# Shaping a nanobody against a periplasmic heavy metal sensor

Our starting design is a 122-residue nanobody, set against a periplasmic heavy metal sensor from Acidobacteriaceae, or possibly one domain of it. Every structure and binding outcome here comes from computation rather than experiment.

The target: MTGNSTASGSSSGSGVQFGPPRRWWDDKSAMKTVGISSEQKKNMDAIFDANKPAILSSYQSFLKEQSKLSAISKNSQADKASLFAQIDAVNQARASLQKTVAQMYLEIRQVMSSQQIEKLEKLQ

The starting nanobody: QVQLQESGGGLVQPGGSLRLSCSASGSISSDDNMGWYRQALGKQRELVANIFNGWLILYIDSVKGRFTISRDNAKNMVYLQMNSLKPEDTAVYFCNAQVSIRIASLYFLSYWGQGTQVTVSS

Residues are numbered sequentially along each chain, not by an antibody scheme. The nanobody's CDR3 loop lies along the target's Gly15 to Pro21, pairing backbone to backbone, and reaches across to the target's C-terminus. CDR2 rests against a helical face bearing the target's Phe48, Lys52 and Tyr59, while CDR1 sits by the target's Arg22 and Asp27.

Each mutant carries replacements in the nanobody and is compared with the current lead, initially the starting design.

## Around the target's Arg22 and Arg23

If Asn53 to Arg were the only difference from the current lead, would predicted binding stay the same? No, it decreases. Asn53, in CDR2, rests against the target's Arg23, whereas the mutant cannot be placed with confidence. A positive charge beside the target's Arg22 and Arg23 may be repelled.

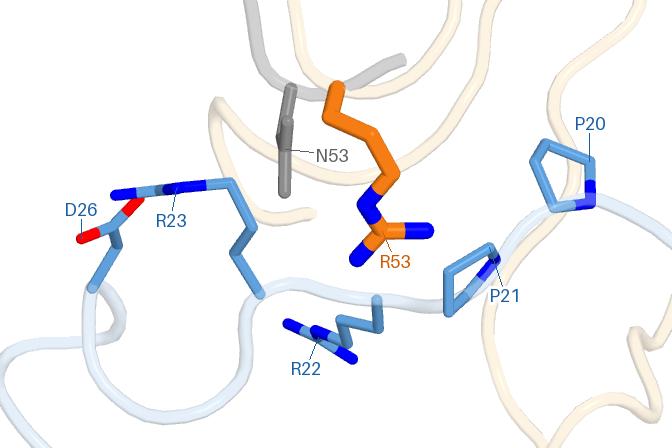
Asn53 to Arg near the target's Arg22 and Arg23, with the old side chain gray, the new one orange and target residues blue. These views use one predicted model apiece and draw its polar contacts as dashes; a bond that most other predictions lack is treated as absent in the text.

Does Ser29 to Arg cost us any predicted binding? No, it gains, and this mutant becomes the current lead. In CDR1, serine's hydrogen bond to the target's Asp27 becomes a salt bridge with added packing. Complementary charge probably helps, even though the nanobody's Asp31 loses its salt bridge to the target's Arg22.

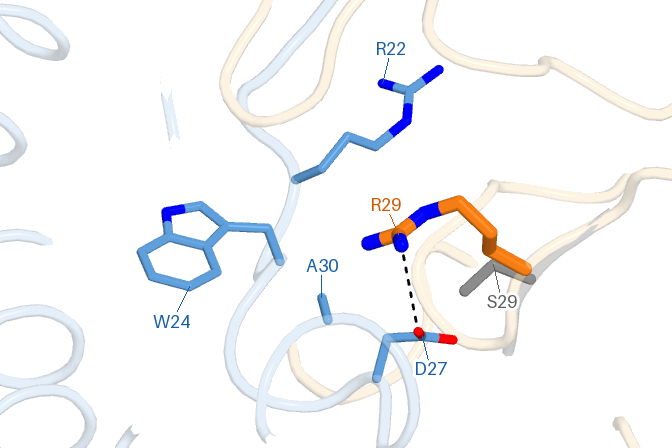
Ser29 to Arg, with the target's Arg22, Trp24 and Asp27.

Does Ser100 to Tyr tend to improve or spoil modelled binding? It seems to do neither, so the lead stands. This CDR3 serine hydrogen-bonds to the target's Arg22. Tyrosine lies against that arginine instead and bonds to the target's Pro20 backbone, apparently an even trade.

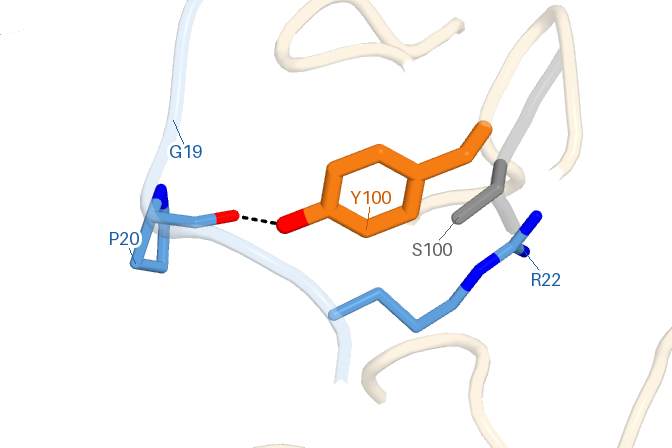
Ser100 to Tyr, with the target's Pro20 and Arg22.

## The target's prolines and neighboring helices

With Trp55 to His, does predicted binding drop? Yes, it drops. This CDR2 tryptophan nestles among the target's Pro20, Pro21, Arg23, Phe48, Lys52 and Ile55. Histidine only grazes the target's Arg23 and Phe48, and the nanobody shifts. The smaller, more polar ring probably cannot fill the space.

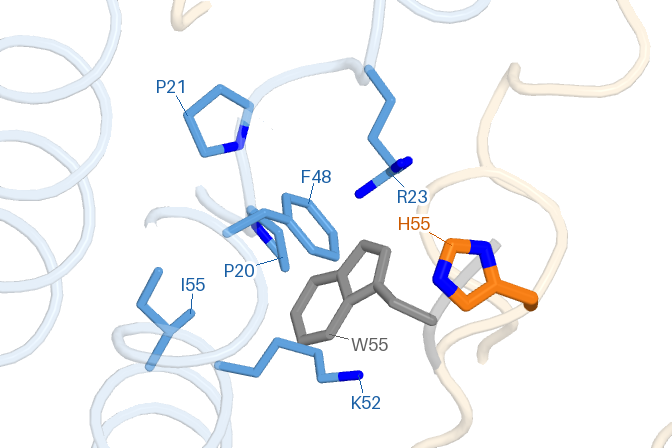
Trp55 to His, with the target's Pro20, Pro21, Arg23, Phe48, Lys52 and Ile55.

If Leu106 to Ala were the only change, would predicted binding stay the same? Yes, roughly, and the lead is unchanged. This CDR3 leucine touches the target's Phe18, Pro20, Pro21, Gln98 and Val101. Alanine keeps the Phe18 contact and a backbone hydrogen bond to the target's Gly19, suggesting that the backbone matters more here than bulk.

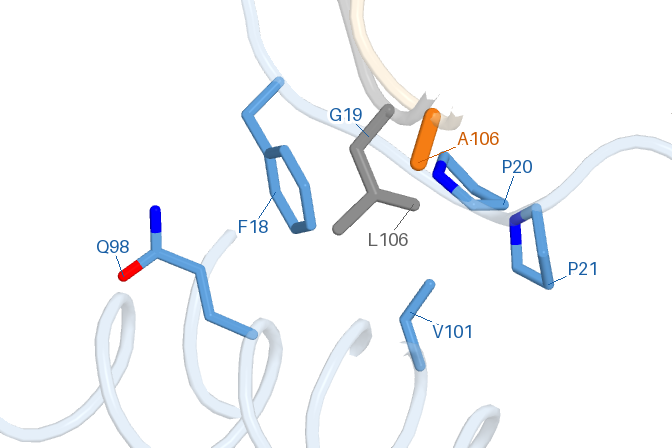
Leu106 to Ala, with the target's Phe18, Gly19, Pro20, Pro21, Gln98 and Val101.

Do Leu56 to Arg and Leu109 to Phe together cost any predicted binding? Yes, a great deal is lost. The nanobody's Leu56, in CDR2, sits against the target's Leu56 and Tyr59, and its Leu109, in CDR3, against the target's Gly15 and Val16. No reliable placement emerges for the mutant. Charge on a greasy patch is a plausible cause, but the phenylalanine could also be responsible.

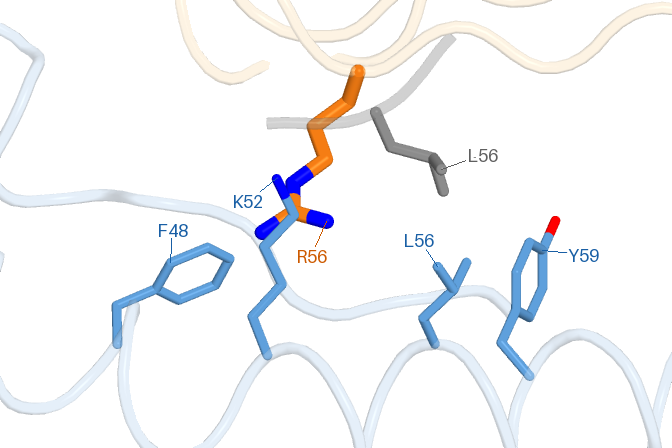
Leu56 to Arg, with the mutant laid onto the earlier design's pose beside the target's Phe48, Lys52, Leu56 and Tyr59.

## Beside the target's Val16 and Phe18

Does Tyr107 to Phe tend to improve or spoil modelled binding? It tends to spoil it. Either ring at this CDR3 position meets the target's Val16 and Phe18, but phenylalanine lacks the hydroxyl that bonds to the target's Gln98. The nanobody shifts, so that bond may help steady this particular pose.

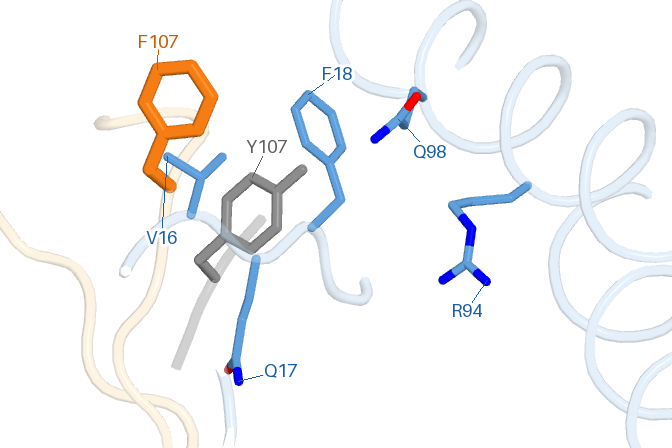
Tyr107 to Phe, with the target's Val16, Phe18 and Gln98.

## CDR1 and the target's Asp27

With Ser30 to Thr and Asn33 to Glu, does predicted binding drop? Yes, sharply. Threonine keeps a hydrogen bond to the target's Asp27 but loses the one serine made through its backbone. Asn33 lay against the target's Arg22, which glutamate scarcely reaches despite its opposite charge. These modest changes do not explain so large a fall.

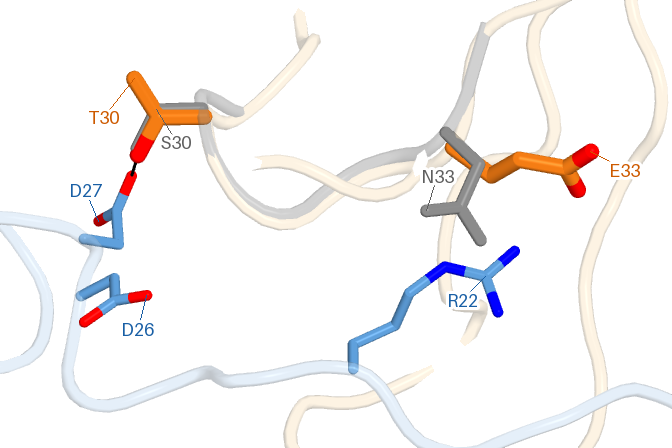
Ser30 to Thr and Asn33 to Glu, with the target's Arg22, Asp26 and Asp27.

If Ser30 to Asp, Asp31 to Glu and Leu109 to Val were the only differences, would predicted binding stay the same? No, it decreases. Position 30 swaps hydrogen bonding to the target's Asp27 for a like charge beside it. Glu31, like the aspartate before it, touches the target's Trp24 and sits near that same acid. Val109 keeps the target's Val16 but loses Gly15. Repulsion seems likely, though no replacement is isolated.

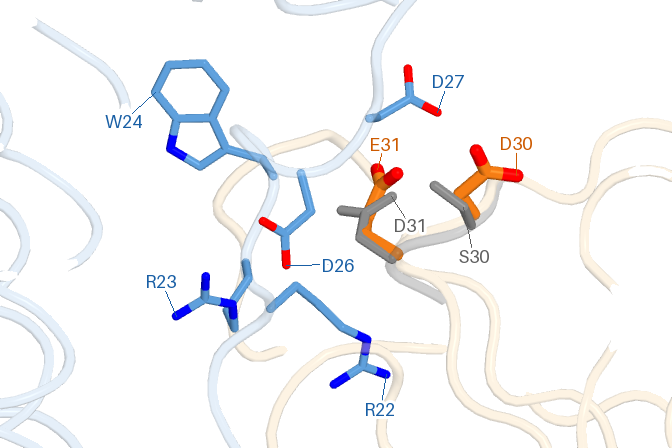
Asp31 to Glu and Ser30 to Asp, with the target's Arg22, Trp24 and Asp27.

## CDR3 along the target's extended loop

Do Phe108 to Gln and Tyr111 to Gln cost any predicted binding? Yes, some is lost. Gln108 preserves backbone pairing with the target's Gln17 but gives up the ring's packing across the target's Gln17, Phe18 and Gly19. Position 111 has no consistent contact before or after, making the missing Phe108 ring the likelier cause.

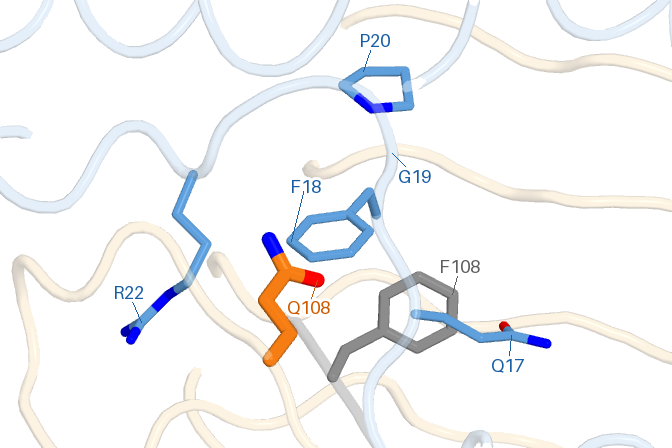
Phe108 to Gln, with the target's Gln17, Phe18 and Gly19.

Do Phe52 to Met, Ser100 to Tyr and Leu106 to Ala tend to improve or spoil modelled binding? Together they improve it, giving us a new lead. In CDR2, Met52 keeps phenylalanine's contact with the target's Pro20 and also reaches Tyr59. Tyr100 bonds to the target's Pro20 backbone and covers Pro21 and Arg22, while Ala106 retains the target's Phe18, Gly19 and Pro21. The pose shifts, restoring the salt bridge from the nanobody's Asp31 to the target's Arg22. Two of these replacements were neutral alone, so the gain could come from methionine or from the combination.

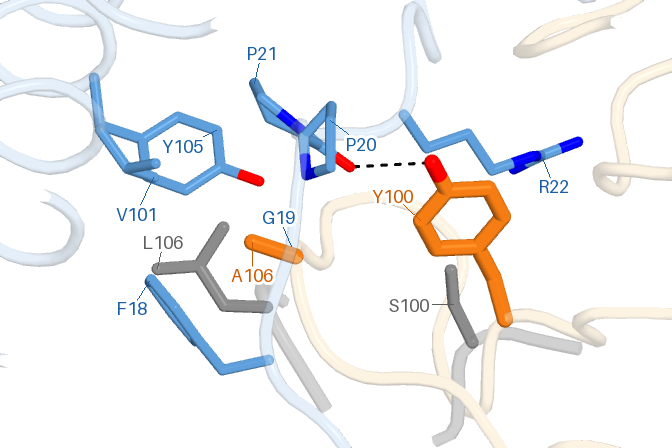
Leu106 to Ala and Ser100 to Tyr, with the target's Phe18, Gly19, Pro20, Pro21 and Arg22.

With Arg102 to Gly, does predicted binding drop? No, it holds steady, and we keep the lead. This CDR3 arginine only brushes the target's Arg22 and Gln124, so there may be little to lose. Glycine makes a backbone hydrogen bond to the target's Arg22, while its neighbors lose some of their own.

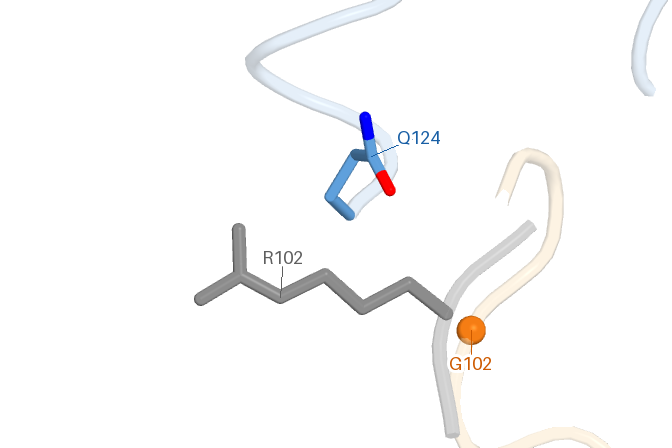
Arg102 to Gly, with the target's Gln124.

If Tyr107 to Phe and Leu109 to Arg were the only differences, would predicted binding stay the same? No, it increases, and this mutant takes the lead. Phe107 keeps the target's Val16 and Phe18, while Arg109 keeps Val16 but lets go of Gly15. The nanobody resettles, and its Asn50 gains a hydrogen bond to the target's Tyr59. Tyr107 had already lost its bond to the target's Gln98, which may be why removing the hydroxyl is now tolerated. Neither replacement can claim the gain alone.

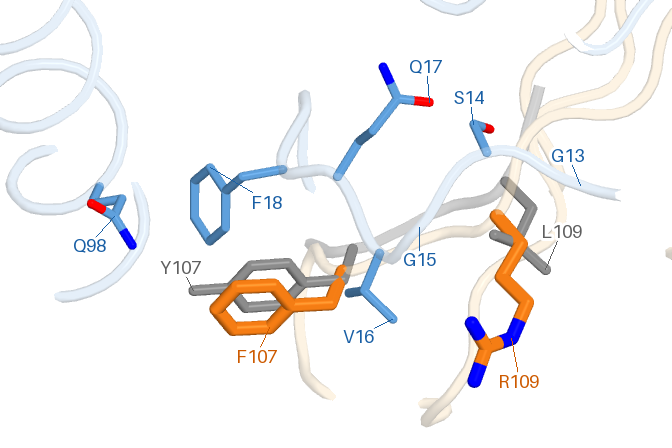
Tyr107 to Phe and Leu109 to Arg, with the target's Gly15, Val16, Phe18 and Gln98.

Does Phe108 to Tyr cost any predicted binding? Yes, it does. Tyrosine still pairs with and rests on the target's Gln17, but loses phenylalanine's contact with the target's Phe18 and Gly19. The added hydroxyl may keep the ring from lying flat against this stretch.

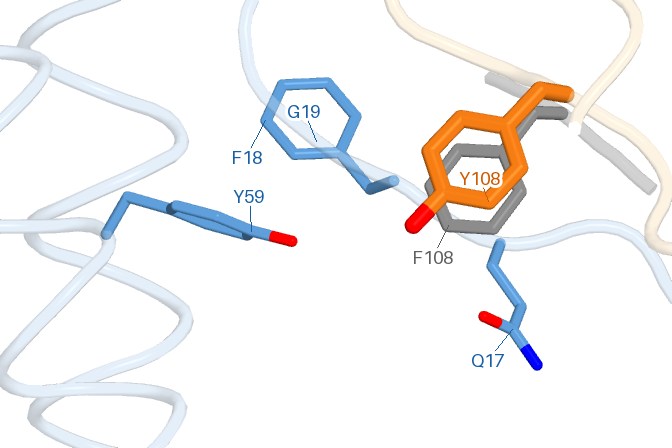
Phe108 to Tyr, with the target's Gln17, Phe18 and Gly19.

## The target's C-terminus

Does Arg102 to Gly tend to improve or spoil modelled binding in this lead? It seems to do neither, and the lead stays. Arginine now forms a salt bridge with the target's Glu121 and touches Gln124. Glycine trades these for a backbone bond to the target's Arg22, suggesting that the salt bridge is dispensable.

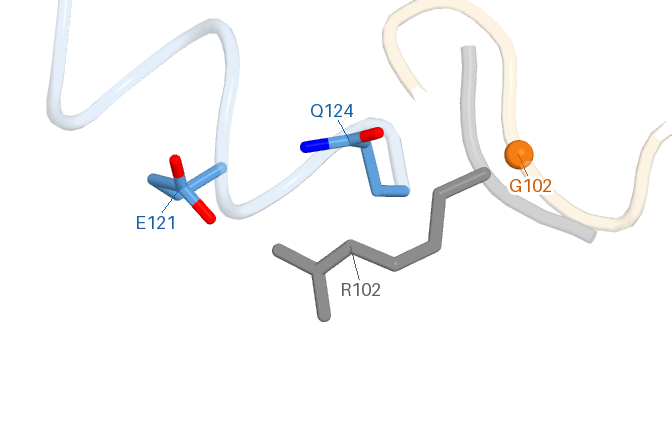
Arg102 to Gly, with the target's Glu121 and Gln124.

## What this target wants

The best design overall carries Ser29 to Arg, Phe52 to Met, Ser100 to Tyr, Leu106 to Ala, Tyr107 to Phe and Leu109 to Arg. It is predicted to bind far better than the start, with a confidently modelled interface.

Its sequence: QVQLQESGGGLVQPGGSLRLSCSASGSIRSDDNMGWYRQALGKQRELVANIMNGWLILYIDSVKGRFTISRDNAKNMVYLQMNSLKPEDTAVYFCNAQVYIRIASAFFRSYWGQGTQVTVSS

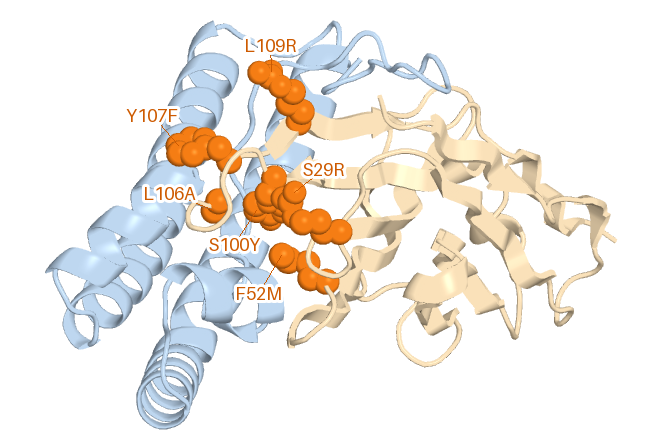
The final complex, with the target pale blue, the nanobody pale orange and side chains that differ from the start as orange spheres.

The predictions favor a CDR3 that pairs its backbone with the target's Gln17 and Gly19, backed by well-fitted rings. On the nanobody, that means Trp55 between the target's prolines and Phe48, phenylalanine at 108, and an aromatic at 107, whose hydroxyl seems useful only when it has a partner. Position 106 can be small, and 102 needs no side chain.

Met52 and Tyr100, around the target's Pro20 and Arg22, are favored as part of a combination, as is Arg109 beside the target's Val16. Arginine is also favored at 29, although its salt bridge to the target's Asp27 is absent from the final pose.

The predictions argue against arginine at 53, histidine at 55 and tyrosine at 108. More tentatively, since these came with other replacements, they discourage arginine at 56, glutamine at 108 and extra acidic residues in CDR1 near the target's Asp27.